# Side-chain changes in a nanobody designed against a ClpX-type ZB domain

The target is a ClpX-type ZB domain-containing protein from Bosea, possibly a single domain of it.

Target sequence: MSSHLVRCATHGSDTAAFVCSHLVETLRDGEARGVFWSRDHDGCINAYCSRCADAIDDNGGELTSDIETKFDIQLICEACFTKIAHSNGLREFN

Starting nanobody (VHH), numbered sequentially along the chain: EVQLVESGGGLVQAGGSLRLSCAASGSSVSSHLMGWYRQAPGKQRVVVASINSGGSIYYSNSVKGRFTISRDNAKNTVYLQMNSLKPEDTAVYYCWLKSLFMTSYWGQGTQVTVSS

Predicted structure:
């Protein structure tokens, strides 16, 4: 399976990452929000913060479309996600 | 099952316009990050524009100001209005939908050819 490409103003062409809007704010303010992540079937990072994890828990542990809508998922590059991960204390993430 | 059906591609002269449509079924267009990728012959597939569930929009720099992504929730359809088309916009355009932790869903692709 091939990864999606995205063009990032800072990092050029890179693999796409799909991240909740709350974690994307970490790029601007440096605030840790917790990070839950894995690679999807296409090899792209999918990630959300502790607040979004709480929303899943409040929904009986089920990630439904109604809950996913609230994540407000953004497309960024993997290098940008690496910065988010480091700011959230995942310093060994690469 | 999510299905995406593109339409609106074709042959157009440089400076012309086309409107691409992507009709979705099996999922709501308002619940997901959706958009358009394109692939020129011999090149990698790259994002052109996207719109997320909250309505935030991304455009690649090469199309910004010329292309407009939008959606009609009642018709469950996402559009790409392409104005001021250039020969370098020639590609197969794919509608695309992201569901977290799953493989992305892709349409069949629609050919856009911009002649000089």
């Amino acid at each position: 399976m091939s990864s999606h490409l995205v063009r990032c103003a800072t990092h050029g062409s890179d693999t796409a990452a799909f991240v909740c809007s709350h974690l994307v704010e970490t790029l601007r303010d440096g605030e840790a929000r917790g990070v839950f992540w894995s690679r999807d079937h296409d090899g792209c990072i999918n990630a959300y913060c502790s607040r979004c994890a709480d929303a899943i828990d409040d929904n009986g542990g089920e990630l439904t479309s109604d809950i996913e809508t609230k994540f407000d998922i953004q497309l960024i590059c993997e290098a940008c996600f690496t910065k988010i991960a480091h700011s959230n204390g995942l310093r060994e993430f690469n | 099952e999510v299905q995406l059906v593109e339409s609106g591609g074709g042959l157009v002269q440089a400076g012309g316009s086309l409107r691409l449509s992507c009709a979705a079924s099996g999922s709501s267009v308002s619940s997901h990050l959706m958009g358009w990728y394109r692939q020129a012959p011999g090149k990698q597939r790259v994002v052109v524009a996207s719109i997320n569930s909250g309505g935030s929009i991304y455009y690649s720099n090469s199309v910004k100001g010329r292309f407009t992504i939008s959606r009609d929730n009642a018709k469950n359809t996402v559009y790409l209005q392409m104005n001021s088309l250039k020969p370098e916009d020639t590609a197969v355009y794919y509608c695309w939908l992201k569901s977290l932790f799953m493989t992305s869903y892709w349409g069949q692709g629609t050919q856009v050819t911009v002649s000089s």

All structures and binding changes described here are computed predictions, and none has been measured.

## Trial 1

If the binder is given S56→R in CDR2, it will likely bind the target better. The serine has no steady contact, whereas arginine forms a salt bridge with target D72 and lies against Q74. Its length and positive charge appear to bring an idle position into the interface. This variant becomes the parent sequence.

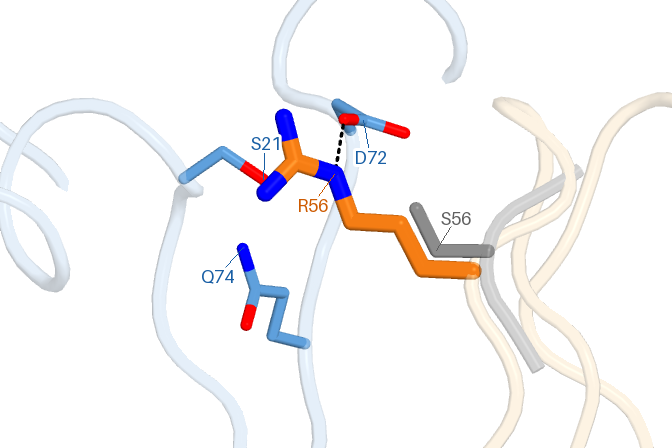
Binder S56→R beside target S21, D72 and Q74, with the old side chain gray, the new one orange and target residues blue. Each close-up shows one of several predicted models, with close polar atoms joined by dashes; the text goes by what most predictions agree on, which may be fewer bonds.

## Trial 2

Under F101→I in CDR3, the predicted interface becomes neither stronger nor weaker. Phenylalanine rests on target N46, Y48 and L63, and its backbone hydrogen-bonds to N46. Isoleucine keeps only L63 and adds T64. A new hydrogen bond from binder S99 to target E68 may offset the losses. The parent sequence is retained.

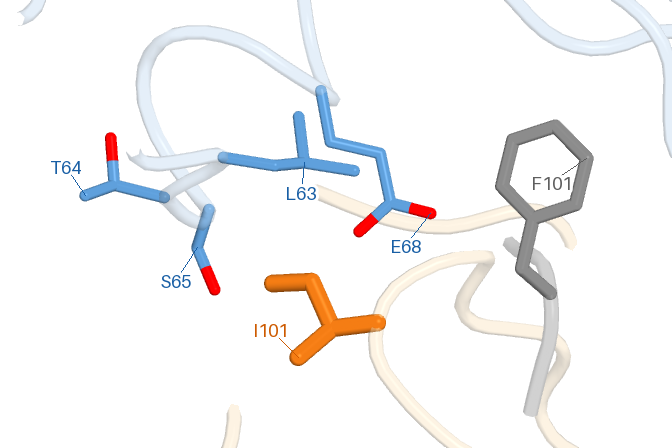
F101→I near target L63, T64, S65 and E68, with the old binder laid onto the new pose.

## Trial 3

When L33→R (CDR1), N52→R (CDR2) and F101→W (CDR3) are modeled together, the complex is greatly destabilized. No reliable binding arrangement emerges. In the parent sequence, L33 touches target F18 and L75, and N52 hydrogen-bonds to target D72 and the I73 backbone. Charge on a hydrophobic patch or crowding by the larger side chains could be responsible, and all three changes are discarded.

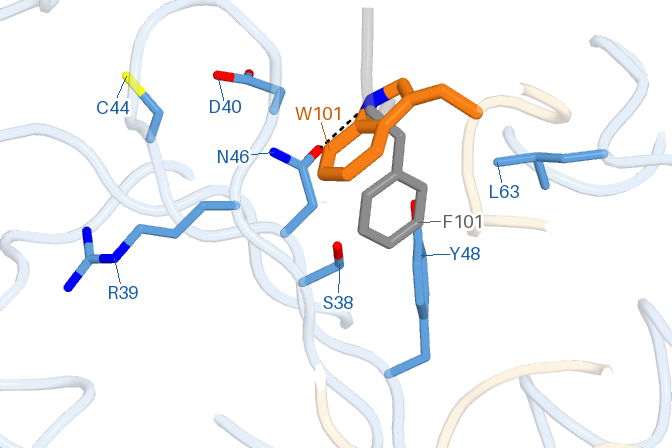
F101→W among target S38, D40, N46, Y48 and L63.

## Trial 4

With S31→T in CDR1 and R56→P and Y58→W in CDR2, the binder will likely bind far worse. The model cannot place it with confidence. Proline cannot make the salt bridge to target D72 and restricts the backbone. Tryptophan lacks the hydroxyl of Y58, which contacts target V6 and L75 and hydrogen-bonds to the R7 backbone. Either change could matter, as could branching at S31, whose backbone bonds to target T69. None is kept.

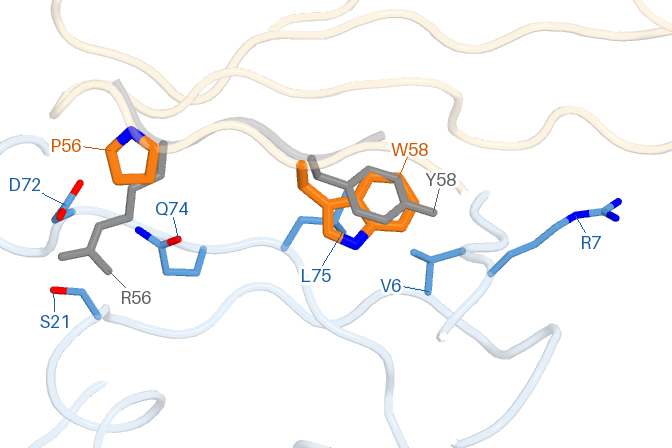
Y58→W and R56→P near target V6, R7, D72, Q74 and L75.

## Trial 5

Under L100→W in CDR3, the interface is predicted to weaken. Leucine sits among target N46, L63, E68, F71 and I73. Tryptophan keeps these neighbors and adds A47 and Y48, but hydrogen bonds from binder S31, Y37 and S104 disappear while others form at H32 and R56. The larger ring probably shifts the binder, suggesting that leucine already fills this pocket. Leucine stays.

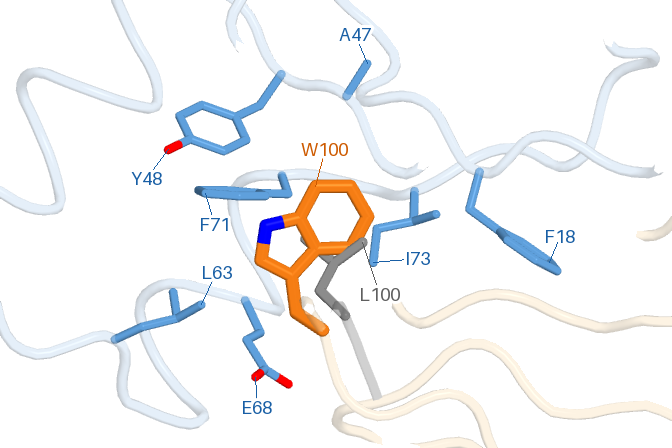
L100→W among target A47, Y48, L63, E68, F71 and I73.

## Trial 6

When G54→T (CDR2), S99→T and F101→V (both CDR3) are modeled, the complex is destabilized. T54 hydrogen-bonds to target D72, as the glycine backbone does, and T99 remains as peripheral as serine. V101 only grazes target L63, giving up N46 and Y48. The smaller hydrophobic surface may contribute, but its effect is not isolated. The set is dropped.

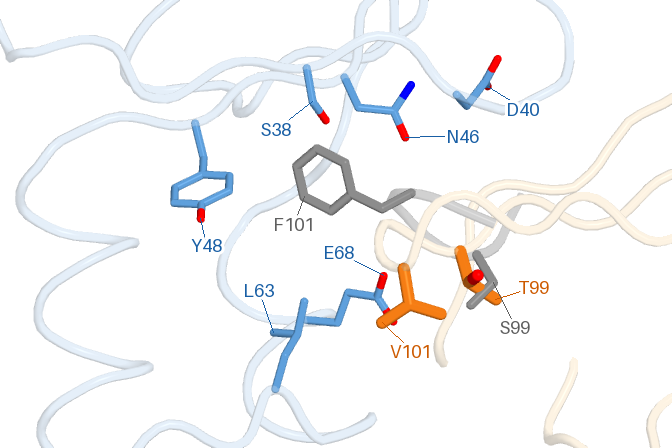
F101→V and S99→T near target N46, Y48, L63 and E68.

## Trial 7

If the binder receives S50→T and S53→R in CDR2 and L100→Y in CDR3, it will likely bind much worse. No dependable complex is predicted. In the parent sequence, S50 hardly reaches target L75, while S53 hydrogen-bonds to target D72 and the T69 backbone. Arginine may be too long there, and tyrosine may overfill the leucine pocket, as tryptophan seems to. The parent sequence stands.

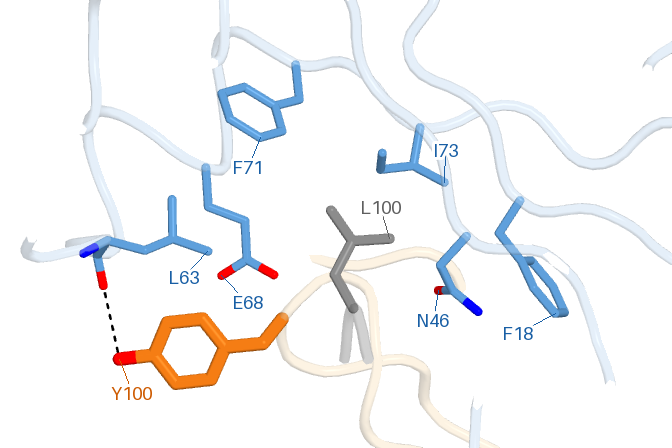
L100→Y among target F18, N46, L63, E68, F71 and I73.

## Trial 8

Under S53→D in CDR2, the modeled interface becomes weaker. Aspartate still touches target T69 but loses the serine's hydrogen bonds and puts a negative charge beside target D72. The backbone bond from binder G54 to D72 also goes. Repulsion between the carboxylates is the likely cause, and serine is kept.

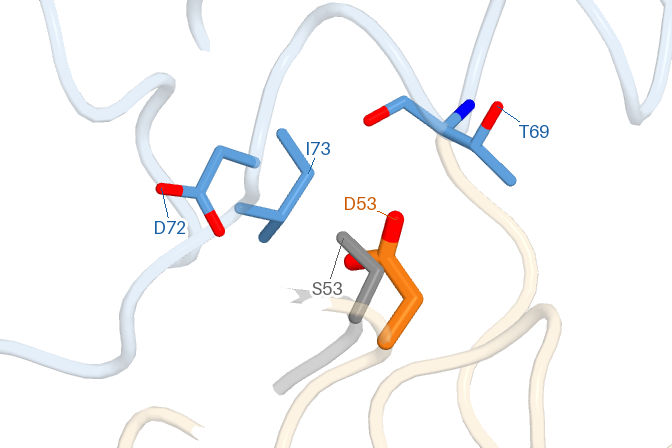
S53→D beside target T69, D72 and I73.

## Trial 9

When H32→M (CDR1), S50→A (CDR2) and S104→A (CDR3) are modeled, the complex is stabilized. M32 loses the histidine's faint contact with target S65 and E68, A50 still brushes target L75, and A104 preserves the backbone bond to target D42. Elsewhere, binder R56 gains a hydrogen bond to target S21, while binder S31 and S53 lose contact with target T69. These contacts do not clearly explain the predicted gain. All three changes enter the parent sequence.

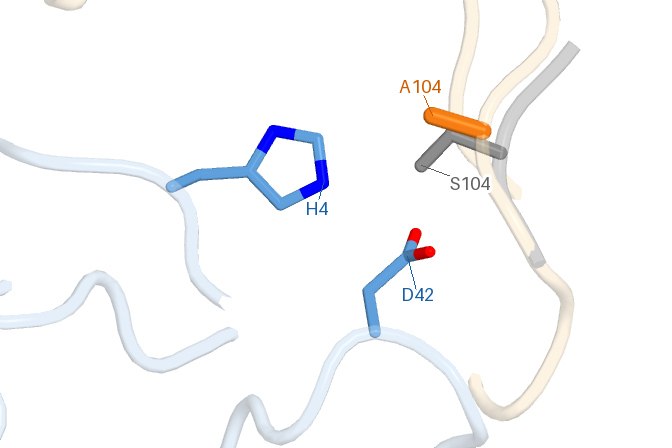
S104→A near target H4 and D42.

## Trial 10

Given N52→Q in CDR2 and F101→Y in CDR3, the binder will likely bind far worse. Y101 reproduces the phenylalanine's contacts. Q52 keeps the bond to the target I73 backbone but loses the one to D72, and binder L33 and W96 leave target L75. The longer amide may fit poorly, although a cost from the tyrosine hydroxyl cannot be excluded. Neither is adopted.

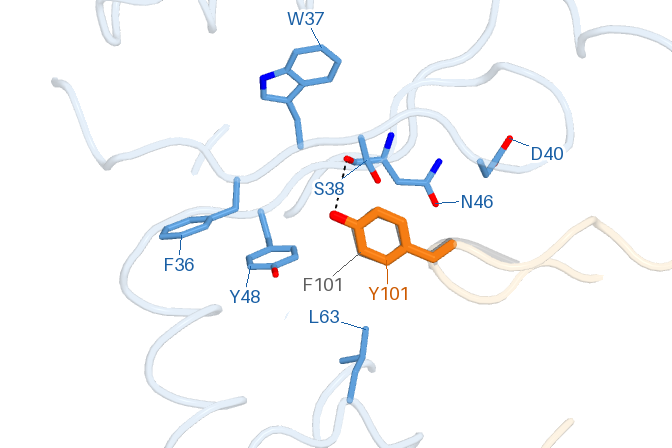
F101→Y among target S38, D40, N46, Y48 and L63.

## Trial 11

Under A50→S and Y58→Q in CDR2 with T103→S in CDR3, the predicted interface weakens. S50, like alanine, only skims target L75. Q58 exchanges the tyrosine's contacts with target V6, R7 and L75 for a hydrogen bond to the L75 backbone, and S103 loosens the contact with target D42. Reduced packing may account for the loss, and the set is discarded.

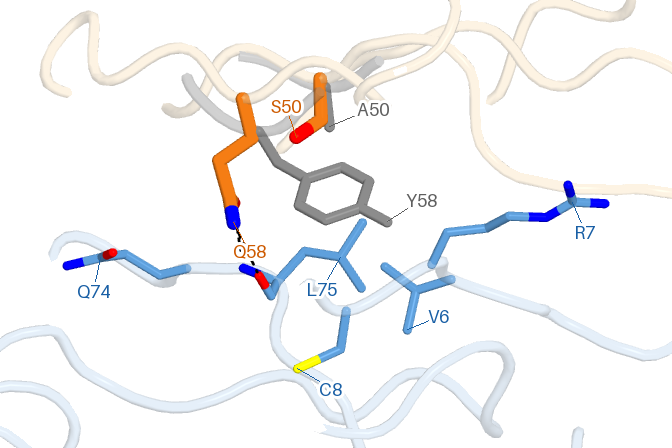
Y58→Q and A50→S near target V6, R7, Q74 and L75.

## Trial 12

When T103→S is modeled alone, the complex is essentially unaffected. Without the threonine methyl group, the residue no longer rests on target D42 and only brushes it and H41. That contact seems to contribute little, so this change alone does not explain trial 11. T103 remains.

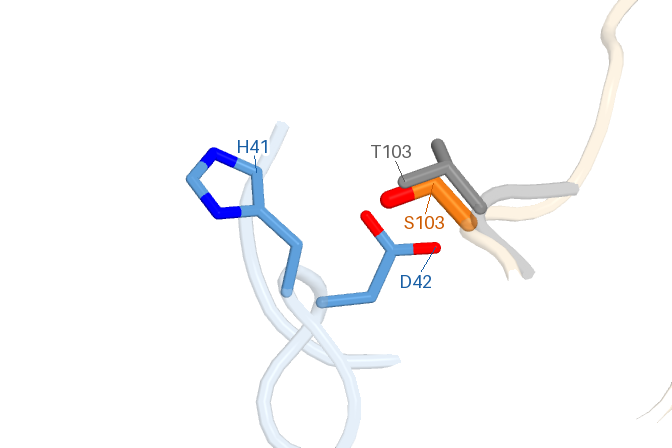
T103→S beside target H41 and D42.

## Trial 13

If the binder carries S28→G and S31→N in CDR1 and Y58→R in CDR2, it will likely bind much worse. G28 stays marginal to target S65, N31 adds hydrogen bonds to target S65 and T69, and R58 keeps the tyrosine's partners. Binder L33 and R56 lose some packing, but the contacts do not account for so large a decline. The changes are dropped.

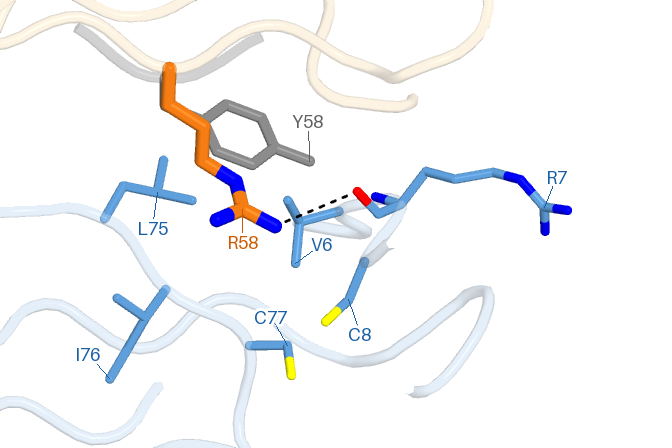
Y58→R near target V6, R7 and L75.

## Trial 14

Under L33→F (CDR1), R56→K (CDR2) and A104→S (CDR3), the interface is expected to become weaker. F33 adds target I73 to its neighbors, and S104 adds a hydrogen bond to target D42. K56 preserves the salt bridge with target D72 but loses the bond to S21, and binder L100 leaves target F18. Lysine's more limited hydrogen bonding or crowding by the new ring could outweigh the gains. The parent sequence is unchanged.

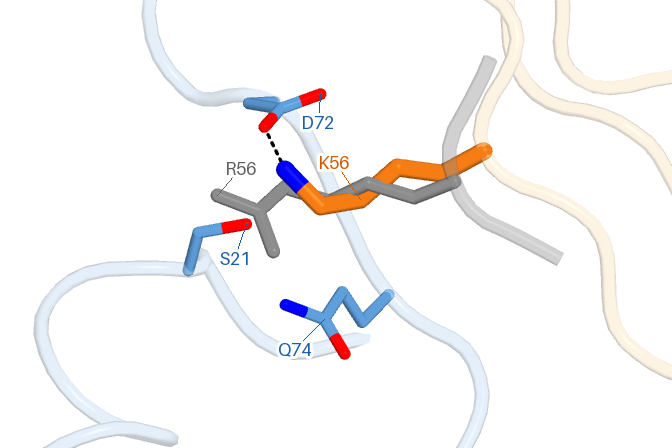
R56→K beside target S21, D72 and Q74.

## Trial 15

When G54→N in CDR2 and S99→K in CDR3 are modeled, the complex is stabilized. Both original residues make only glancing contact. N54 hydrogen-bonds to target D72 and the T69 backbone, and K99 forms a salt bridge with target E68. Binder S31 and S53 also gain hydrogen bonds. A hydrogen-bonding amide and a cation both plausibly suit this acidic surface, though their contributions are not separated. Both join the parent sequence.

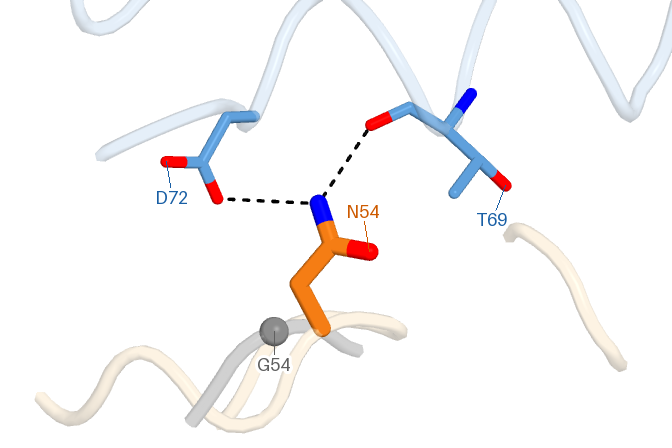
G54→N beside target T69 and D72.

## Trial 16

If the binder is now given A50→S and Y58→Q, it will likely bind about as well as the parent sequence. S50 again barely reaches target L75. Q58 gives up the bond to the target R7 backbone for one to the L75 backbone and, unlike in trial 11, lies against Q74 and L75, which may compensate. Neither change is carried forward.

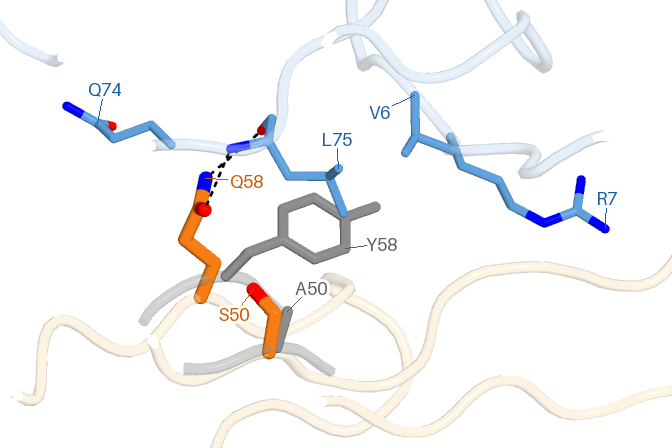
Y58→Q and A50→S beside target V6, R7, Q74 and L75.

## Trial 17

Under L33→I in CDR1 and Y58→Q in CDR2, the predicted interface is neither stronger nor weaker. Isoleucine keeps the leucine's contact with target F18 and adds I73, while Q58 repeats the exchange seen in trial 16. The similar size and hydrophobicity of I33 probably make it acceptable. The parent sequence is retained.

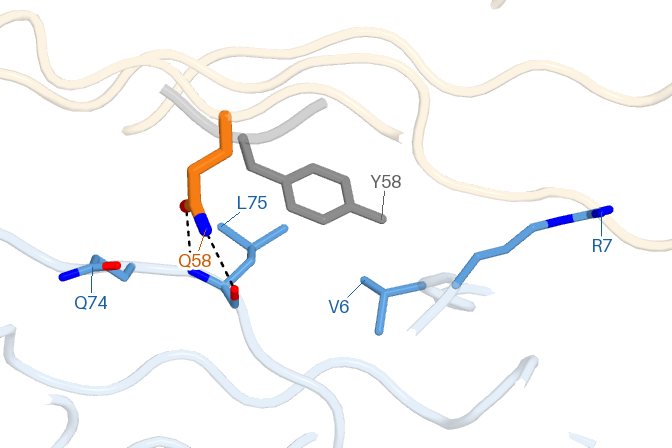
Y58→Q near target V6, R7, Q74 and L75.

## Final design and target preferences

The best design comes from trial 15 and carries H32→M, S50→A, G54→N, S56→R, S99→K and S104→A. It is predicted to bind far better than the starting nanobody, with moderate confidence in the modeled interface.

Final sequence: EVQLVESGGGLVQAGGSLRLSCAASGSSVSSMLMGWYRQAPGKQRVVVAAINSNGRIYYSNSVKGRFTISRDNAKNTVYLQMNSLKPEDTAVYYCWLKKLFMTAYWGQGTQVTVSS

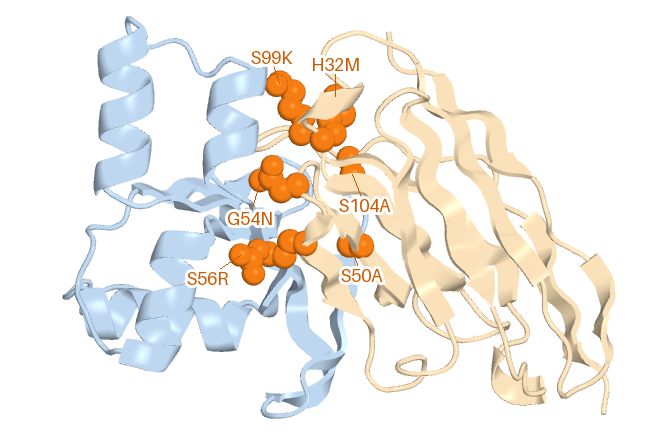
The final complex, with the target pale blue, the binder pale orange and side chains that differ from the start as orange spheres.

The predictions favor hydrogen-bond donors and positive charge facing target E68, T69 and D72. Binder R56 has the clearest support, alongside the short polar residues N52, S53 and N54 and the cation K99. Binder K98, never varied, pairs with target D40.

They also favor hydrophobic residues of matched size: leucine at binder position 100 against target L63, F71 and I73, phenylalanine or isoleucine at 101 against target L63, and leucine or isoleucine at 33 against target F18. Binder framework residues Y37, Q44, V46, V47 and W106 contact the target's H4–V6 strand and are untested. Position 103 tolerates serine, and 58 accepts glutamine in some backgrounds.

The predictions disfavor a negative charge beside target D72 and a bulky ring at binder position 100. Longer side chains at 52 and replacements of R56 also fare poorly, although only tested in combination with other changes.